The target is a DUF4398 domain-containing protein from a Poribacteria bacterium.

Target sequence: MVKLTVCLFIFAMFTGCGGQLQQLAVETMENAQIALTSANAMGAETVAVTSLRTAEEMLISAGDAMNAGDAEQAYRLALRAYLHARIATETAIAVREEARVGDAQEQLAVSEQRVAEALQRLETIKAELEALEKM

Starting binder: MKEKEKLFVDYLEEYADKEKMDSKQQKFAYSLLKDYIEAAKEEGWENWNYKTIKRLVKSLVEFVEKRDEQ

Computed backbone of the complex, before any changes:
Amino acid sequence: MVKLTVCLFIFAMFTGCGGQLQQLAVETMENAQIALTSANAMGAETVAVTSLRTAEEMLISAGDAMNAGDAEQAYRLALRAYLHARIATETAIAVREEARVGDAQEQLAVSEQRVAEALQRLETIKAELEALEKM
Amino acid sequence: MKEKEKLFVDYLEEYADKEKMDSKQQKFAYSLLKDYIEAAKEEGWENWNYKTIKRLVKSLVEFVEKRDEQ
Repeated sequence: MVKLTVCLFIFAMFTGCGGQLQQLAVETMENAQIALTSANAMGAETVAVTSLRTAEEMLISAGDAMNAGDAEQAYRLALRAYLHARIATETAIAVREEARVGDAQEQLAVSEQRVAEALQRLETIKAELEALEKM
Repeated sequence: MKEKEKLFVDYLEEYADKEKMDSKQQKFAYSLLKDYIEAAKEEGWENWNYKTIKRLVKSLVEFVEKRDEQ
């Protein structure tokens, strides 16, 4: 019951305090938080630290702007937070794809070397057999 | 620099056509694209390949579509 009352109170305050811009700011802040969570799940903490930190700071600033009654600033900061979080996610995906390509190329090179070594052994054995046959 | 900005614009136009975005949606997407490009520059986009740029533009289009009340 308390949680339901708090949700209704928060909704009424946002709806009554500025209409569409305040609602847009709240929705954008929520989307930015979801994008931040998704970026962290993709491992962006190790490969896109600047984007993640920027997104976190901008989202905190969006909350400060909302508390100060500046819904337009809150919306703009939340939008920038969302964009930086999306960039962090795409950076993490790109790094993982590049690593997978690099691993595949390395495995191919190892396999090619193994084939080359096997061919050298075969030539050595052929030469040894030929030498024995002349005896 | 201007070559990568062109890729962002080209991909936005490609996705806008595929998704049949109306002019209101396209206007909004273009206004956000400028912020996307600035954020990408801040991340040091010099080594990004075209697939990364394409996915970022796709996510922008999806964001614009989600914000429209359909």

Every structure and every effect on binding described here is a computer prediction rather than a measurement.

## Trial 1: F63→Q + Q70→V

What happens when the binder takes F63→Q in its third helix and Q70→V at its C-terminal tip? The result is a large predicted gain, and this becomes the best design so far. The starting binder has no reliable placement on the target, whereas this one settles with Q63 against the target's L79 and Y82, and V70 against its Q20 and L24. Valine offers a small nonpolar surface that suits a leucine neighbor, and glutamine is slimmer and more flexible than phenylalanine. Either change could matter, and both are carried forward.

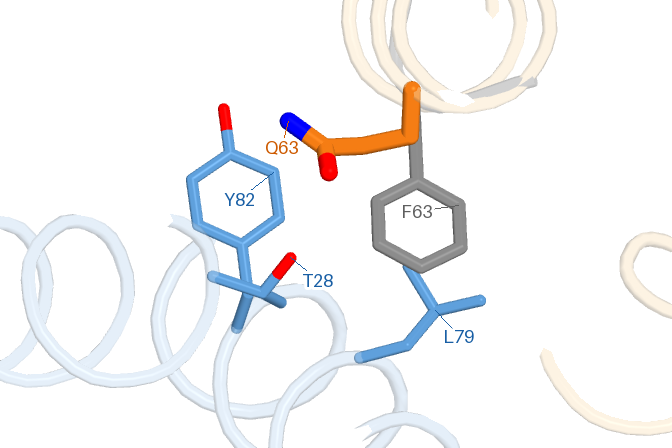
F63→Q near target T28, L79 and Y82, with the old binder laid onto the new pose, the old side chain gray, the new one orange and target residues blue. In every panel, a dashed line is a polar contact in that particular model; a bond that most other predictions lack is treated as absent in the text.

## Trial 2: L60→I

How does the binder respond to L60→I in its third helix? It is predicted to bind worse, so leucine stays. L60 only grazes the target's L83, and I60 makes no consistent contact. Elsewhere, binder F28 leaves target L79 and binder R67 leaves target Y75. Isoleucine branches closer to the backbone than leucine, so it may shift how the binder's helices sit together.

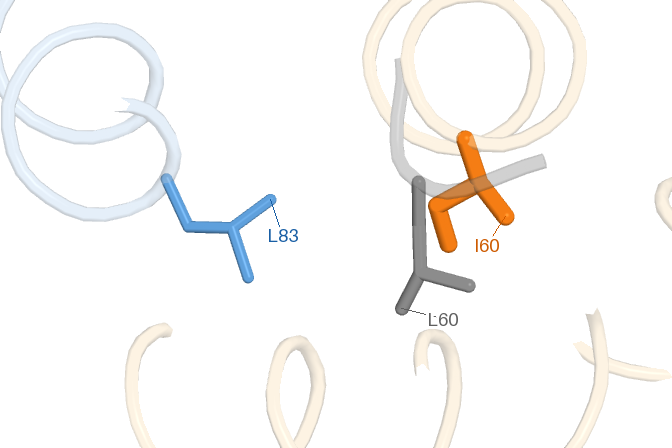
L60→I, shown with target L83.

## Trial 3: W48→F + Q63→F

What follows from W48→F, in the loop before the third helix, together with Q63→F? The pair is computed to be strongly unfavorable and is dropped. F48 meets the target's I87 as tryptophan did, and F63 meets its L79 and Y82 as glutamine did. Binder D35 gains contact with target R80, but binder N47 loses its hydrogen bond to target E98. The smaller ring at 48 may support the loop less well, or the ring at 63 may fit poorly. The largely unchanged contacts cannot tell these apart.

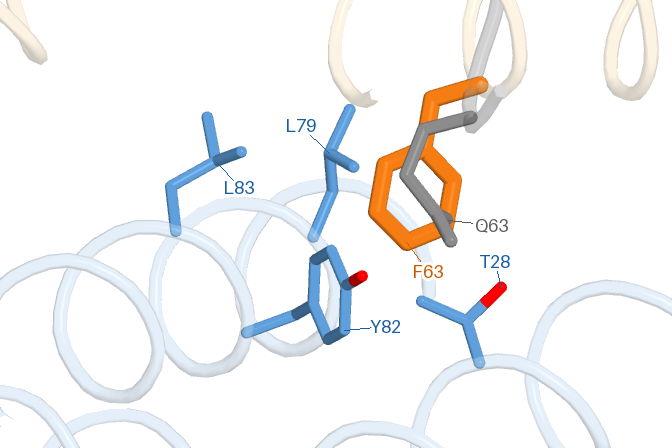
Q63→F, shown with target T28, L79, Y82 and L83.

## Trial 4: Y36→F + A39→S

How do Y36→F + A39→S, both in the second helix, affect the design? They give a large predicted loss, and neither is kept. F36 retains tyrosine's contacts with the target's L83 and I87. Where A39 only brushed target H84 and I87, S39 forms a hydrogen bond to H84. Binder R67 also gains a salt bridge to target E72, while binder L56 loses target I87. Removing the tyrosine hydroxyl or placing a polar group beside a nonpolar patch could be responsible. In either case, new polar contacts do not guarantee a better design.

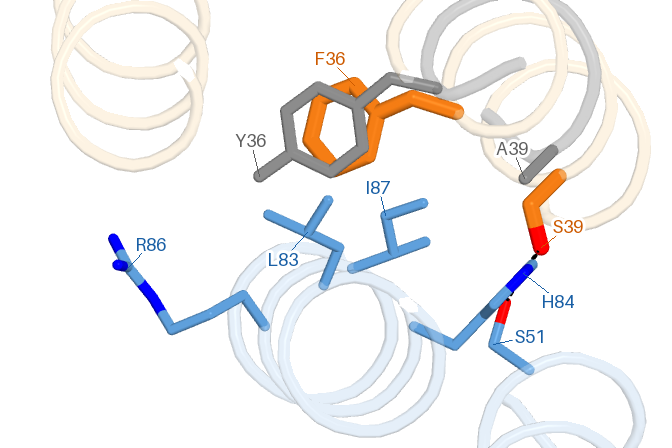
Y36→F + A39→S, shown with target S51, L83, H84, R86 and I87.

## Trial 5: Y36→W

What does Y36→W do on its own? The variant is a poorer predicted binder, and tyrosine remains. Tryptophan keeps the contacts with target L83 and I87 and adds a hydrogen bond to the backbone of L83. Binder L32 also reaches L83, and binder D35 forms a salt bridge with target R80. However, binder L56 again parts from target I87. The larger ring may disturb the way the two binder helices share this patch.

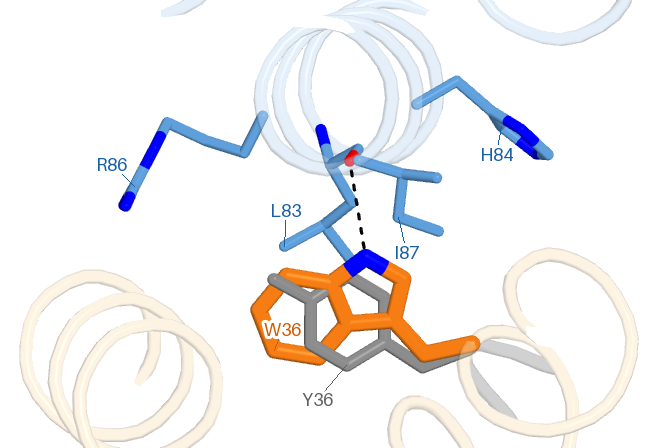
Y36→W, shown with target L83, H84, R86 and I87.

## Trial 6: E43→W

What is the effect of E43→W, toward the end of the second helix? The design is expected to be a much weaker binder and is set aside. E43 nestles among the target's A48, S51, I87 and T91, with hydrogen bonds to both the side chain and the backbone of S51. With tryptophan, the binder can no longer be placed with confidence. A bulky ring cannot accept hydrogen bonds as a carboxylate does, and it may also crowd the site.

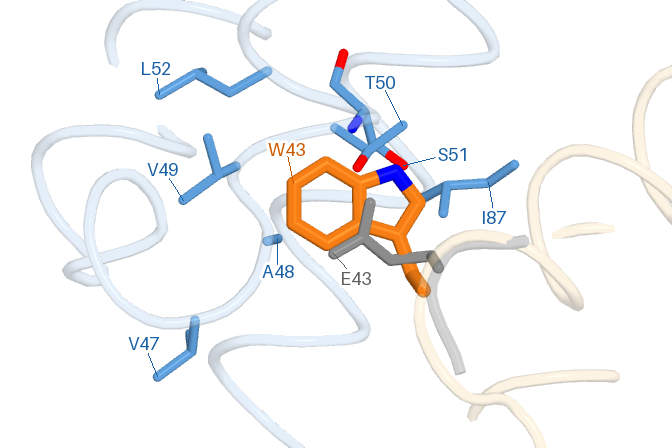
E43→W, with the variant laid onto the earlier design's pose, near target V47, A48, V49, T50, S51, L52 and I87.

## Trial 7: R67→Q

How does the design fare with R67→Q, late in the third helix? It is predicted to bind much worse, so arginine is retained. R67 lies against the target's L24 and Y75, while Q67 reaches only Y75. Far along the interface, binder E43 also loses target T91. Arginine's length may let it span both neighbors and steady this end of the binder, though the mutation removes a positive charge as well.

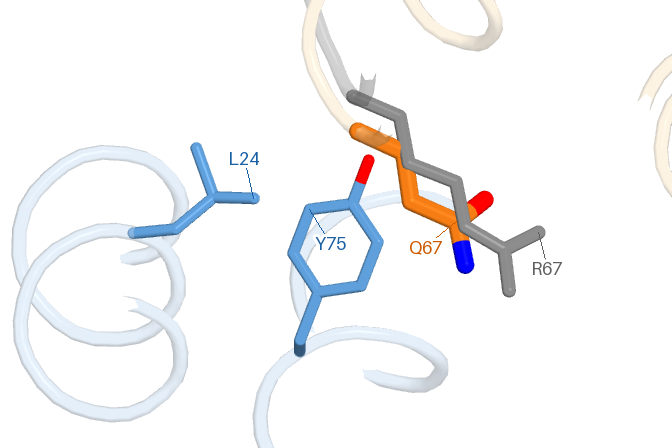
R67→Q, shown with target L24 and Y75.

## Trial 8: A40→W

What comes of A40→W in the second helix? A large predicted loss follows, and alanine stays. Despite its size, tryptophan only skims the target's I87, just as alanine did. Meanwhile, binder E43 loses target T91, binder L56 loses target I87, and binder R67 loses target Y75. The added bulk seems to displace other parts of the binder without supplying useful contact of its own.

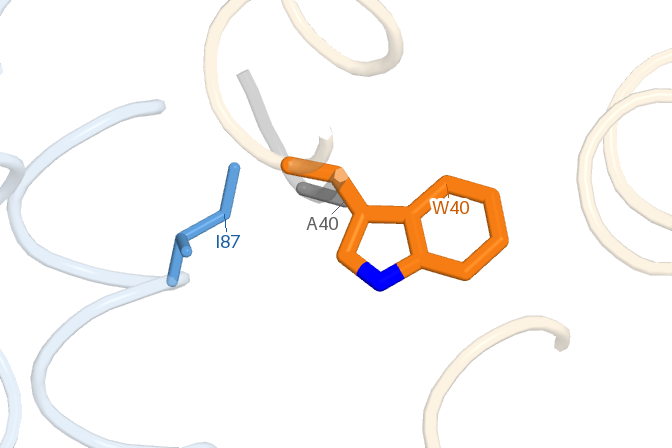
A40→W, shown with target I87.

## Trial 9: E43→L

What about E43→L? This mutation is computed to be highly unfavorable and is not adopted. The well-defined arrangement around the target's A48, S51, I87 and T91 gives way to an uncertain placement. Leucine is close to glutamate in size, but its side chain cannot hydrogen-bond to S51. That suggests the site needs polar chemistry as well as a suitable volume.

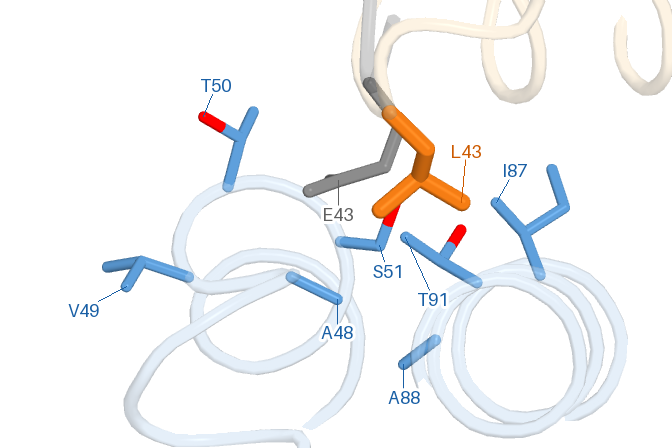
E43→L, with the variant laid onto the earlier design's pose, near target A48, V49, T50, S51, I87, A88 and T91.

## Trial 10: E43→R

And what does E43→R bring? It makes a far poorer predicted binder, again without a dependable pose, so glutamate remains. Arginine is polar, but it is longer, positively charged and a hydrogen-bond donor. Tryptophan, leucine and arginine all lack a side-chain acceptor, which points to glutamate's bonds with target S51 as the feature they cannot replace.

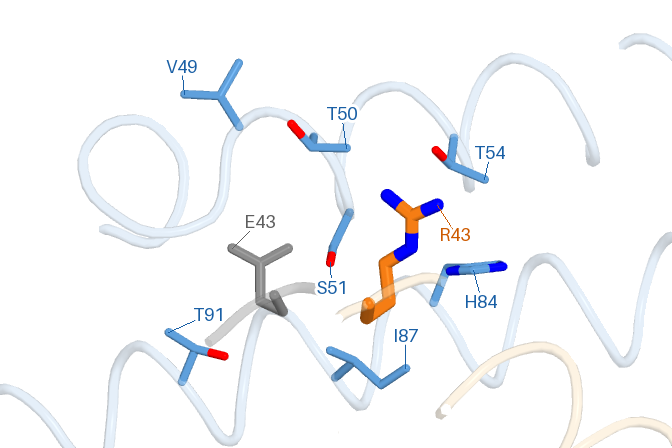
E43→R, shown with target V49, T50, S51, T54, H84, I87 and T91.

## Trial 11: L56→G + K66→L

How does L56→G + K66→L play out in the third helix? The combination is predicted to bind far worse and is discarded. L56 rests against the target's R86, I87 and E90, while K66 touches target L24 and forms a salt bridge with target E27. After the mutations, the binder's position is unresolved. Glycine removes a nonpolar side chain and tends to loosen a helix, and leucine cannot pair with a negative charge. Either could account for the result.

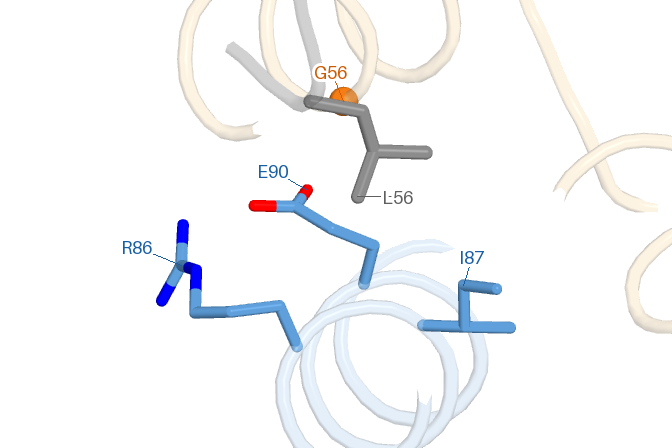
L56→G, shown with target R86, I87 and E90.

## Trial 12: T52→S

What does T52→S, early in the third helix, do to the design? It is predicted to bind better and becomes the best design so far. T52 simply leans on the target's E90, whereas S52 keeps that contact and adds a hydrogen bond. Binder W48 now reaches E90 too. Shedding threonine's methyl group may free the hydroxyl to turn toward the carboxylate. The improvement comes even though binder F28, Y36 and R67 lose target L79, I87 and Y75, respectively, so those particular contacts appear dispensable here.

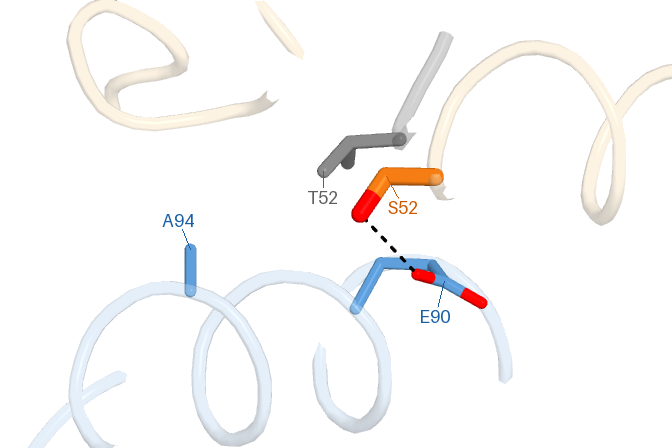
T52→S, shown with target E90 and A94.

## Trial 13: R55→M + Q63→F

With S52 in place, what is the result of R55→M + Q63→F in the third helix? The pair produces a large predicted loss and is left behind. R55 lies against the target's E90 and forms a salt bridge with it, and Q63 contacts target L79 and Y82. The variant has no trustworthy placement. Methionine is long and flexible like arginine but has no charge to offer E90. Phenylalanine at 63 has also featured in other poor designs, so the blame cannot go to the missing salt bridge alone.

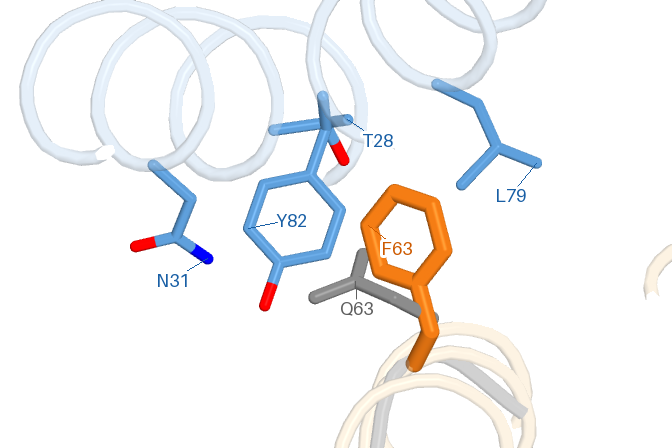
Q63→F, with the variant laid onto the earlier design's pose, near target T28, N31, L79 and Y82.

## Trial 14: L56→R + Q63→M

What happens with L56→R + Q63→M along the same helix? The variant is expected to be a far weaker binder and is not carried forward. L56 fits against the target's R86, I87 and E90, and Q63 against its L79 and Y82, but the altered binder finds no convincing pose. Arginine at 56 might pair with E90, yet it would also put positive charge beside R86 and the nonpolar I87. That mismatch is a plausible cause, although methionine at 63 may contribute.

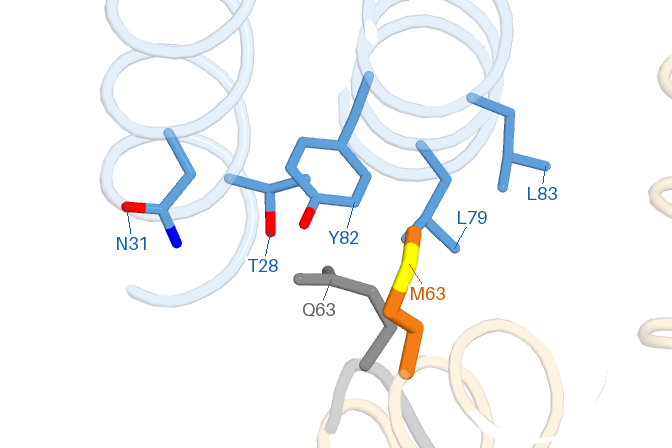
Q63→M, shown with target T28, N31, L79, Y82 and L83.

## Trial 15: Q63→G

How does Q63→G alone compare? Predicted binding is about the same, and the best design so far keeps glutamine. The side-chain contacts with target L79 and Y82 disappear, and the backbone of G63 hydrogen-bonds to target Y75. Binder F28 gains target R76 and L79, and binder L32 gains target R80. In exchange, binder R55, S59 and R67 lose close contact with target E90, Y82 and L24, respectively. The interface seems to compensate by shifting, which implies that the glutamine side chain is not essential.

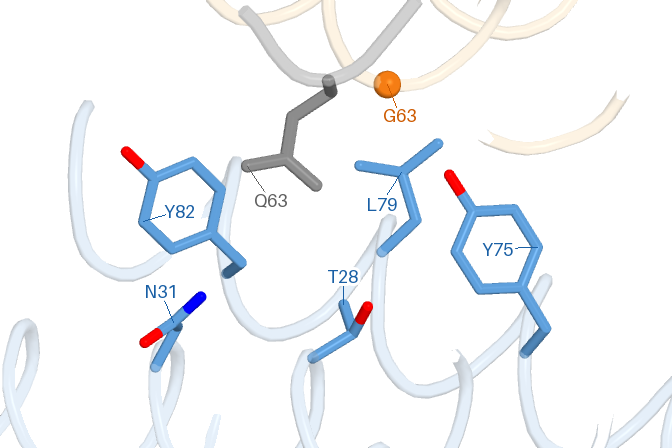
Q63→G, shown with target T28, N31, Y75, L79 and Y82.

## Trial 16: L60→I

What does L60→I do in the design that carries S52? This time it is computed to be favorable, and it is kept. Neither leucine nor isoleucine touches the target consistently here. Binder F28 regains target L79, and binder A39 settles against target I87. Binder R55 and R67 draw back from target E90 and L24, though the R55 salt bridge survives, and binder V70 loses a backbone hydrogen bond to target Q20. The same mutation was a predicted loss in trial 2, whose parent differed only in having T52. Its effect is probably indirect and dependent on how the helices already sit, but the contacts do not fully explain the reversal.

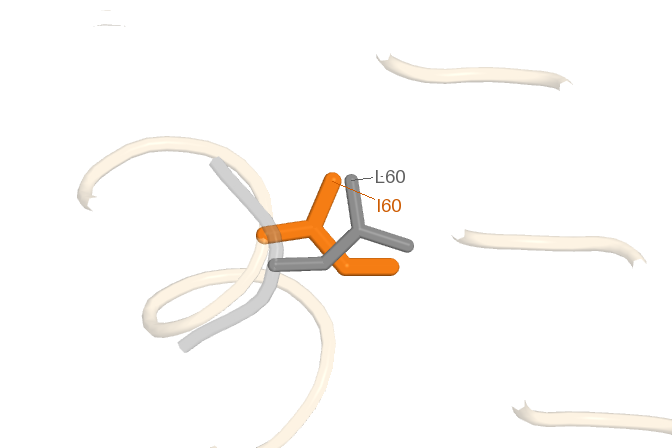
L60→I, with no target residue close enough to be drawn.

## The resulting design

The best design overall carries T52→S + L60→I + F63→Q + Q70→V. It has a confidently modelled interface and is a far better predicted binder than the start.

Final binder: MKEKEKLFVDYLEEYADKEKMDSKQQKFAYSLLKDYIEAAKEEGWENWNYKSIKRLVKSIVEQVEKRDEV

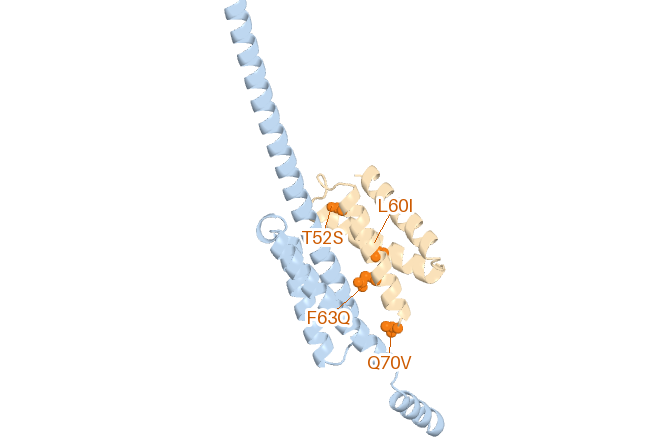
The whole final complex, with the target pale blue, the binder pale orange and the side chains that differ from the start shown as orange spheres.

## What this target wants

The predictions most clearly favor glutamate at binder position 43, accepting hydrogen bonds from target S51 while tucked among target A48, I87 and T91. Aromatic, aliphatic and positively charged replacements all leave the pose uncertain. At target E90, they favor a small hydroxyl donor, binder S52, with binder R55 supplying a salt bridge. Binder W48 and L56 add nonpolar contact nearby, and binder N47 bonds to target E98. The case for W48, R55 and L56 is less direct, since each was changed only alongside another residue.

Along the middle of the interface, binder F28, L32, Y36 and A39 cover the target's nonpolar L79, L83 and I87, with binder D35 pairing with target R80. The predictions favor tyrosine over tryptophan at binder position 36 and alanine over tryptophan at 40. Position 63 accepts glutamine or glycine, while phenylalanine and methionine appear only in poor designs, never as isolated mutations. At the far end, arginine is preferred to glutamine at 67, and binder V70 rests against target Q20, L21 and L24. Isoleucine is favored at 60 only in the background with S52.

The changes to avoid are removing the acceptor at 43, adding bulk beside target I87 and, more tentatively, making 56 charged or stripping its side chain. An extra hydrogen bond or salt bridge is not enough by itself, because the predictions favor it only when the rest of the binder still fits.